# Mutations at the interface between a nanobody and ParE toxin

A lone tyrosine was the only aromatic residue in the site examined on ParE, the toxin of a type II parDE toxin-antitoxin system from Bacillota. It lay on a largely helical surface of aliphatic and polar side chains, bordered by a strand.

Target sequence: MAYNLIITDRADEMIDEKVNYLLIKFKNQQAASHLLNGISVLYDRMEDNPFQFPDSKDPYLLKRGYKEAYISDMDYKMVFRIDGDDLYVVGLFHDLEDYASKVME

Starting nanobody sequence: QVQLVESGGGLVQPGGSLRLSCAASGFSFMLYTMNWYRQVPGQGLEWVTSIDYLETATYADSVKGRFTVSRDNPKSTVSLQMNSLKPEDTGVYYCMARHVLRGDIQHWGQGTQVTVSS

Structure prediction before any mutation:
């Protein structure tokens, strides 16, 4: 089953911020490329079978049906939810961020 | 509001130079591959050049060595330096942004006229 993948403007901004951080502050083109490739892979997997991903470990987000998808070999995760045939990606977070409050903003 | 605004077009003699600029707003500029296309009289829309988020540029064979594309991510601008201009370069030049992760998401400018004539 293919889902209609919707990337929110806020999620896109978070991706931009993380990529810009890796490119400019860490001066690490390889990490930036790895992050973008990892996101592309997760988008494909979400559209194919979003139920392969775990529910959020945050109790507040769990109650609201959010799921988490981790970027391979990096400390980043994407947060998303399913609504019928639509799949909403709502953010990209580093593992140590207080991501629950940022999702609900 | 998403906007791409081209500028710098004009009339120039063969062998001359022009510098086009495209100012972007309303979207996450770094996440887009920036492109220049041109509409040449009597012909269809033609790809000219692309520059990605790593500033890696590619060019159509017809402009290699004469045109140079660059981008300024902090200022959200892309520029096209056009040297050794020929009459066949005459056309309307369009700036286009294509999302790196969702290639169906595209934004187009209104175009700027370039005329190469004696």
């Amino acid at each position: 089953m293919a889902y209609n993948l919707i990337i929110t403007d806020r999620a896109d901004e978070m991706i931009d911020e993380k990529v810009n951080y890796l490119l400019i502050k860490f001066k690490n083109q390889q990490a930036a490329s790895h992050l973008l490739n990892g996101i592309s892979v997760l988008y494909d997997r979400m559209e194919d079978n979003p139920f392969q991903f775990p529910d959020s470990k945050d109790p507040y987000l769990l109650k609201r049906g959010y799921k988490e998808a981790y970027i391979s070999d990096m400390d980043y995760k994407m947060v998303f939810r399913i609504d019928g045939d639509d799949l909403y990606v709502v953010g990209l977070f580093h593992d140590l961020e207080d991501y629950a409050s940022k999702v609900m903003e | 509001q998403v906007q791409l605004v081209e500028s710098g077009g004009g009339l120039v003699q063969p062998g001359g130079s022009l510098r086009l600029s495209c100012a972007a707003s309303g979207f996450s500029f770094m996440l887009y591959t920036m492109n220049w296309y041109r509409q040449v009289p009597g012909q269809g829309l033609e790809w000219v050049t692309s520059i990605d988020y790593l500033e890696t540029a590619t060019y159509a064979d017809s402009v290699k060595g004469r045109f140079t594309v660059s981008r300024d991510n902090p200022k959200s601008t892309v520029s096209l330096q056009m040297n050794s201009l020929k009459p066949e370069d005459t056309g309307v030049y369009y700036c286009m942004a294509r999302h790196v992760l969702r290639g169906d998401i595209q934004h187009w400018g209104q175009g700027t006229q370039v005329t190469v004539s004696s």

All structures and binding changes described here were predicted by computation, and none was observed in an experiment. Nanobody residues were numbered sequentially, without an antibody numbering scheme.

Of the nanobody's three binding loops, CDR1 initially lay along the target helix from D12 to N20, CDR2 reached target residues from V19 to L36, and CDR3 met the region around the tyrosine, Y43. In each round a script mutated the best design so far, termed the parent sequence.

## Round 1: M30Y, L101F and R102V

In CDR1, M30 rested against target V19 and N20. In CDR3, L101 contacted target I15, L36, I39, S40 and Y43, while R102 touched target L5 and Y43 and hydrogen-bonded to the L5 backbone. The predicted effect of M30Y, L101F and R102V on binding was an improvement, and all three were carried forward.

Y30 extended to target D16 and L23, hydrogen-bonding to N20 and, through its backbone, to D16. F101 kept the leucine's partners except I15, whereas V102 only grazed target L5 and I7. The new rings may have buried enough surface to outweigh the lost arginine contacts, although no mutation was isolated.

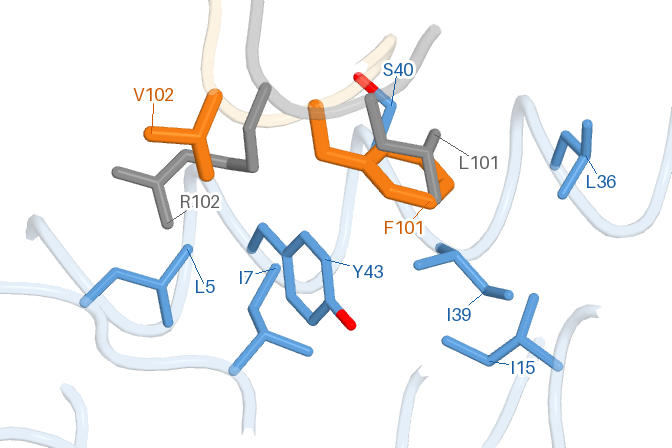
L101F and R102V near target L5, I7, I39 and Y43, with old side chains in gray, new ones in orange and target residues in blue. Only one of the repeated predictions is pictured each time, with dashes for its possible hydrogen bonds; the text follows the consensus of the predictions, so the two can differ.

## Round 2: L31W, Y53F and F101M

Binder L31 touched target D12 and I15, and F101 lay against L36, I39, S40 and Y43. In CDR2, Y53 contacted target V19, L23 and L36 and hydrogen-bonded to the S33 backbone. Together, L31W, Y53F and F101M greatly weakened predicted binding.

The variant could not be placed reliably and was discarded. Crowding by tryptophan, loss of the tyrosine hydroxyl and loss of the ring at 101 were all possible causes.

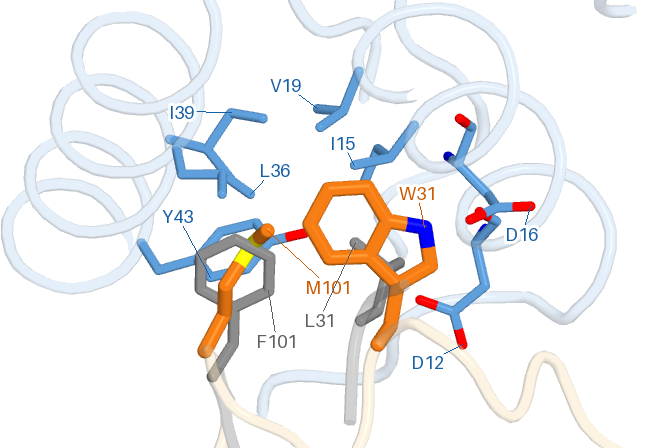
F101M and L31W with target D12, I15, L36 and Y43.

## Round 3: F29Y

F29, in CDR1, only brushed target D16. The F29Y change was about neutral for predicted binding, and the parent sequence was retained. Y29 made the same marginal contact, suggesting that its hydroxyl found no useful partner.

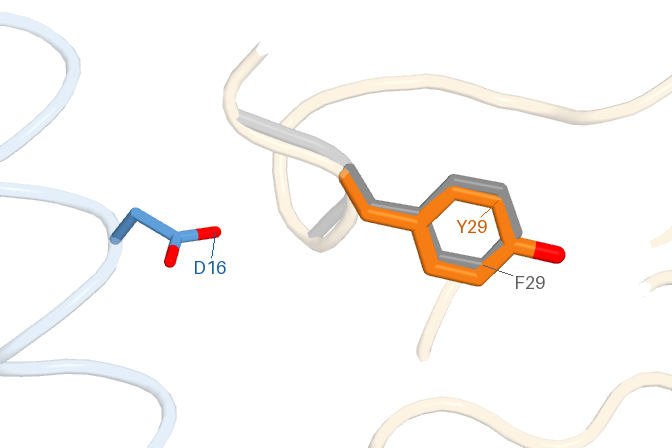
F29Y beside target D16.

## Round 4: Y30T, Y53L and F101Y

Binder Y30 covered target D16, V19, N20 and L23, Y53 bridged V19, L23 and L36, and F101 adjoined Y43. For Y30T, Y53L and F101Y, the prediction was a large impairment.

T30 hydrogen-bonded to target D16 and N20 but no longer reached V19 or L23, and L53 retained only L36. Y101 gained a hydrogen bond to the target L36 backbone. Polar contacts apparently could not compensate for the lost hydrophobic packing.

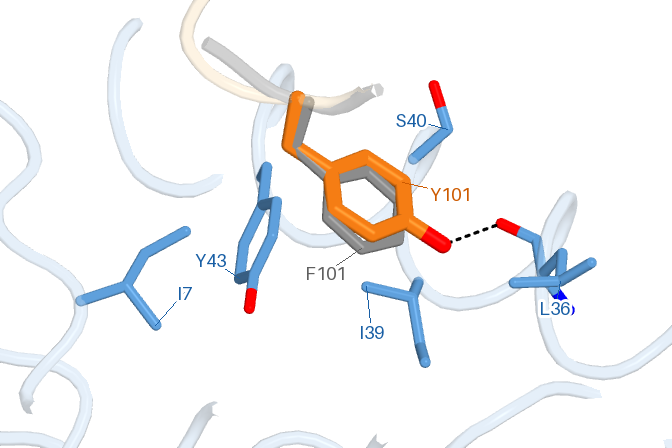
F101Y among target I7, L36, I39, S40 and Y43.

## Round 5: L31D

L31 of CDR1 sat against target D12 and I15. L31D sharply weakened modelled binding, and no dependable complex emerged. Aspartate probably sacrificed nonpolar contact with I15 while bringing a negative charge close to target D12 and D16.

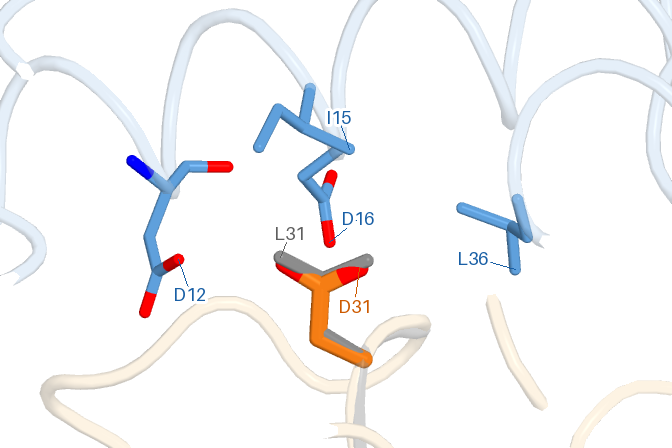
L31D laid onto the parent's pose, near target D12, I15 and D16.

## Round 6: V100I

V100, in CDR3, had no persistent contact with the target. The V100I change helped predicted binding and entered the parent sequence.

I100 reached target L36, and neighbouring binder H99 now packed against target D12. The extra carbon plausibly extended the side chain to a hydrophobic surface while preserving valine's branching near the backbone.

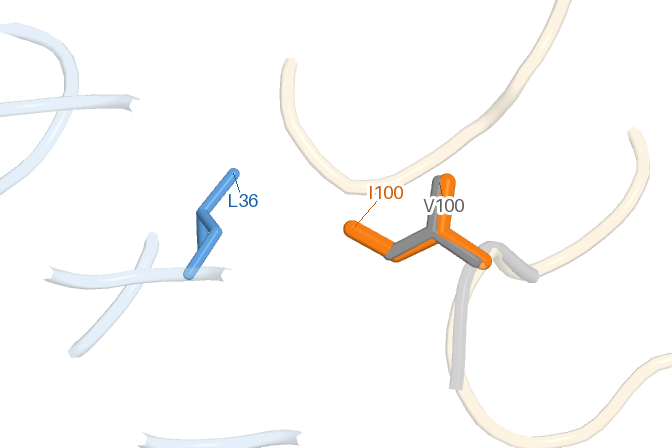
V100I beside target L36.

## Round 7: S28Y, Y30W and Y53R

Binder S28 touched target D12 and D16, Y30 lay along the helix from D16 to L23, and Y53 met V19, L23 and L36. The computed result of S28Y, Y30W and Y53R was a severe impairment.

The binding geometry was uncertain. Larger rings may have crowded CDR1, and arginine would have placed a charge against an aliphatic patch.

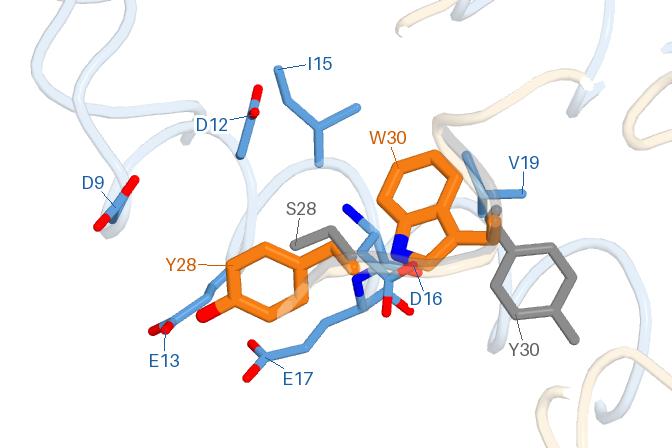
Y30W and S28Y laid onto the parent's pose, near target D12, E13, D16 and V19.

## Round 8: F29S, Y30I and F101L

Binder F29 skimmed target D16, Y30 hydrogen-bonded to D16 and N20, and F101 contacted I7, L36, I39, S40 and Y43. F29S, Y30I and F101L were predicted to weaken binding greatly.

S29 made no lasting contact, I30 lacked the tyrosine's hydrogen bonds, and L101 exchanged target I7 for I15. Both binder positions 30 and 53 lost target V19. A poorer fit along that helix was a plausible cause, though the mutations' effects could not be separated.

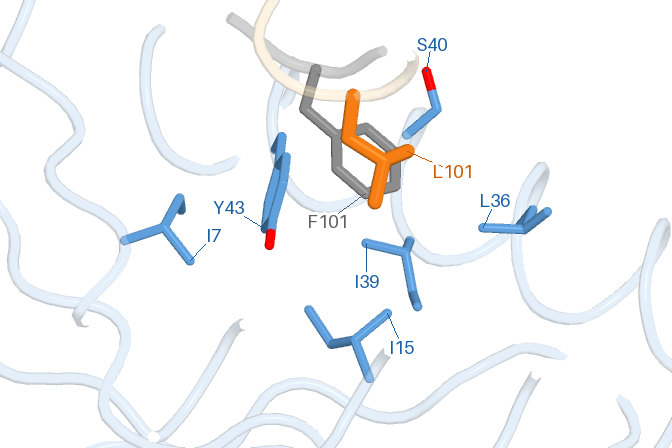
F101L among target I7, I15, L36, I39 and Y43.

## Round 9: Y30A

Binder Y30 packed against target D16, V19, N20 and L23, with hydrogen bonds to D16 and N20. The Y30A change hurt predicted binding badly.

A30 made only glancing contact with D16, V19 and N20, and binder F101 lost target I7. This single mutation isolated the tyrosine's importance, which probably came from spanning both polar and nonpolar parts of the helix.

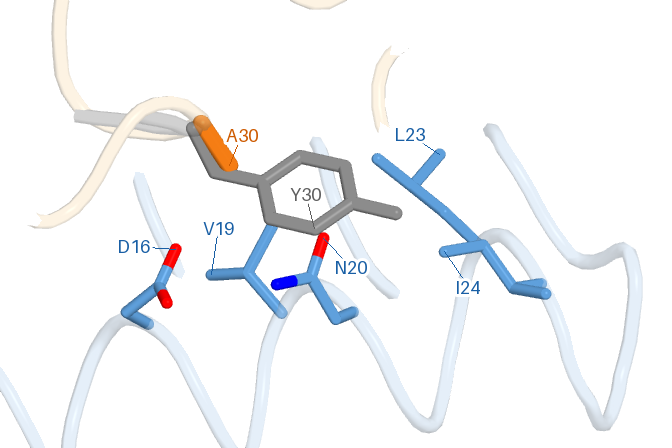
Y30A facing target D16, V19, N20 and L23.

## Round 10: Y30P, L31V and V102T

Binder Y30 and L31 together covered the target helix from D12 to L23, while V102 now touched target I7. Y30P, L31V and V102T brought a large predicted impairment.

No trustworthy arrangement was obtained. Proline lacks both an aromatic ring and a backbone amide hydrogen and may have distorted CDR1, but the other mutations could also have contributed.

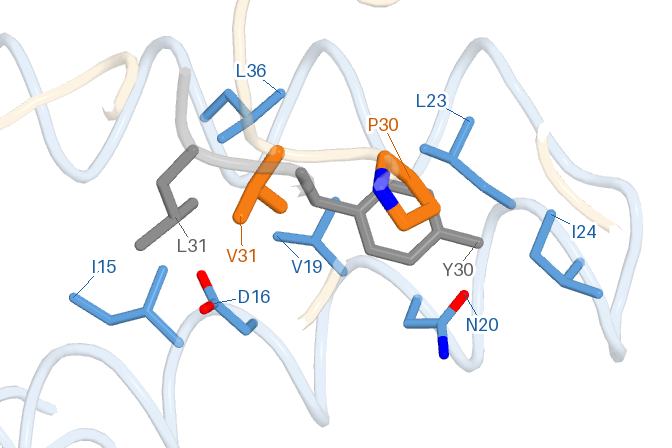
Y30P and L31V with target I15, D16, V19 and N20.

## Round 11: L31R

Binder L31 still adjoined target D12 and I15. L31R strongly weakened expected binding and left the nanobody without a well-defined position. Although arginine might have paired with nearby aspartates, both charges had now fared poorly here, suggesting a need for compact, nonpolar contact with I15.

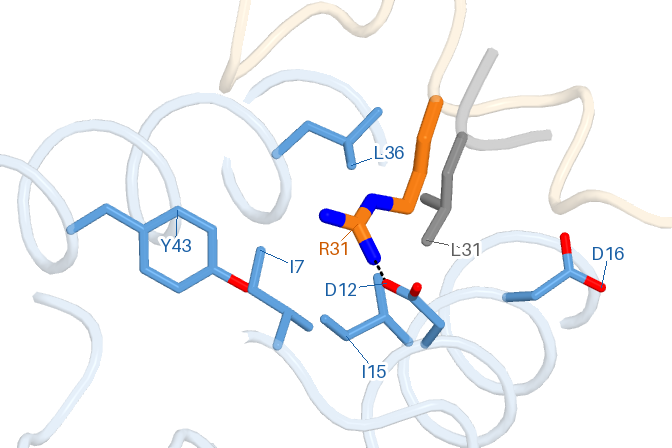
L31R near target D12, I15, D16 and L36.

## Round 12: S28L, F101L and G103S

Binder S28 lay against target D12 and D16, F101 occupied the patch around I39 and Y43, and G103 of CDR3 had no stable partner. The S28L, F101L and G103S changes hurt modelled binding severely.

Contacts could not be assigned. Leucine at 101 had been accommodated in the starting design, so a hydrophobic group beside the aspartates or lost glycine flexibility may have added to the cost.

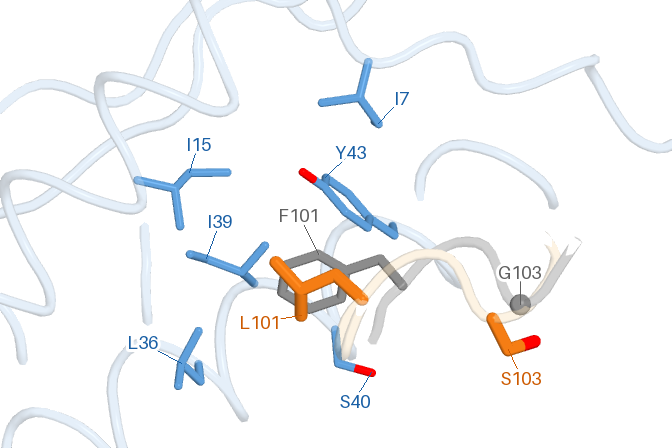
F101L and G103S with target I7, L36, I39 and Y43.

## Round 13: S28P, Y30Q and F101H

Binder S28 and Y30 shared target D16, while F101 reached I7 and the helix from L36 to Y43. With S28P, Y30Q and F101H, the expected effect was a major impairment.

The modelled complex was unreliable. Proline could have constrained CDR1, while glutamine and histidine offered more polar surfaces to the target's aliphatic residues.

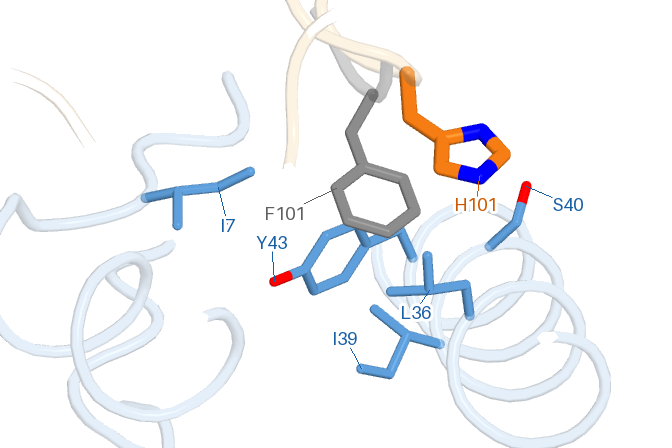
F101H laid onto the parent's pose, near target L36, I39, S40 and Y43.

## Round 14: H99Y

H99, in CDR3, touched target D12 and hydrogen-bonded to it. H99Y strengthened predicted binding and was carried forward.

Y99 preserved both interactions and also reached target I7, which binder F101 ceased to touch. The longer aromatic side chain seemed suited to this boundary, where an acidic helix residue neighboured a hydrophobic strand residue.

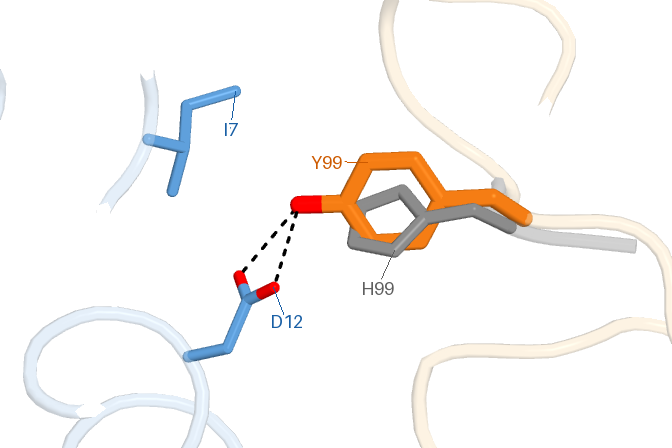
H99Y with target I7 and D12.

## Round 15: L54Y

L54, in CDR2, rested on target Q29. The L54Y change hurt computed binding greatly, and no credible placement was found. The ring may have been too bulky, but the leucine's modest contact did not explain so large an effect.

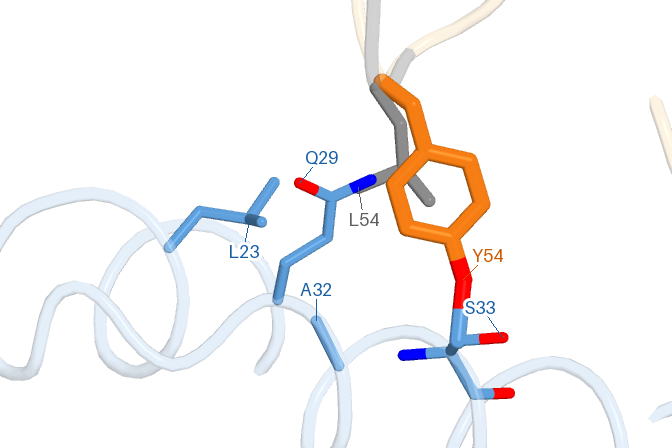
L54Y near target L23, Q29, A32 and S33.

## Round 16: F101T

Binder F101 now contacted target I39, S40 and Y43. The prediction for F101T was a large impairment, with no settled binding geometry. A short, polar threonine probably could not cover the surface occupied by the phenyl ring.

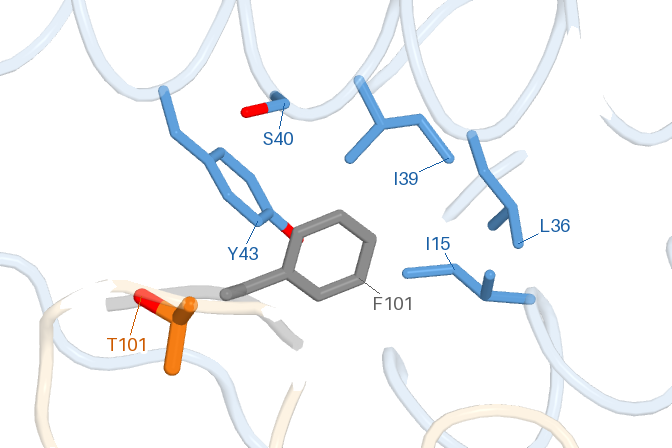
F101T laid onto the parent's pose, near target I39, S40 and Y43.

## Round 17: Y53A, L54A and F101S

Binder Y53 engaged target V19, L23, L36 and the S33 backbone, L54 touched Q29, and F101 met I39, S40 and Y43. Y53A, L54A and F101S drastically weakened predicted binding.

The interface could not be modelled with confidence, presumably because hydrophobic surface had been stripped from CDR2 and CDR3 at once.

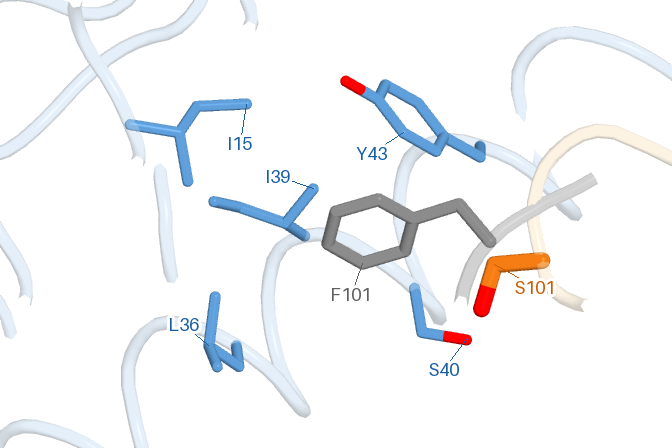
F101S laid onto the parent's pose, beside target L36, I39, S40 and Y43.

## Round 18: F101V

The ring of binder F101 lay against target I39, S40 and Y43. The F101V change hurt predicted binding severely and gave no reliable complex. Since valine is nonpolar, hydrophobicity alone appeared insufficient, and reach or shape probably mattered too.

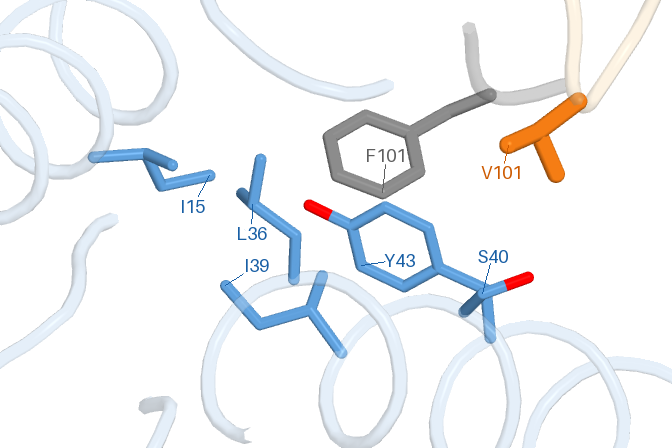
F101V laid onto the parent's pose, facing target I39, S40 and Y43.

## The final design and the preferences of the site

The best design arose in round 14 and carried M30Y, H99Y, V100I, L101F and R102V. Its predicted binding was far better than that of the starting nanobody, and its interface was modelled with confidence.

Final sequence: QVQLVESGGGLVQPGGSLRLSCAASGFSFYLYTMNWYRQVPGQGLEWVTSIDYLETATYADSVKGRFTVSRDNPKSTVSLQMNSLKPEDTGVYYCMARYIFVGDIQHWGQGTQVTVSS

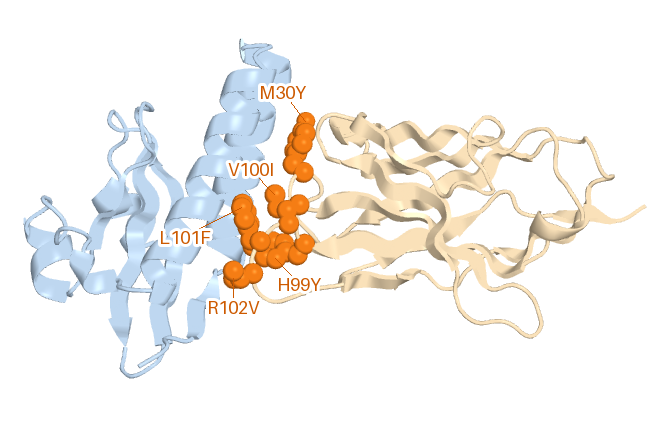
The final complex, with the target in pale blue, the binder in pale orange and side chains that differ from the start as orange spheres.

The predictions favored aromatic side chains across all three loops. Binder Y30 spanned target D16 to L23, Y53 covered V19, L23 and L36, and Y99 linked I7 with D12, each combining packing with hydrogen bonding. Position 101 favored a large nonpolar ring against target I39, S40 and Y43. Single mutations supported the choices at 30, 99 and 101, whereas Y53 was only ever changed in combination.

Around these residues, the predictions favored aliphatic side chains: leucine at binder 31 and 54, and isoleucine at 100, although its contact with target L36 did not persist in the final model. Binder S28, V102 and framework P74 also touched the target, but their individual value was untested. The changes to avoid, on the computed evidence, were either charge at 31, truncation at 30, a bulky ring at 54 and short side chains at 101.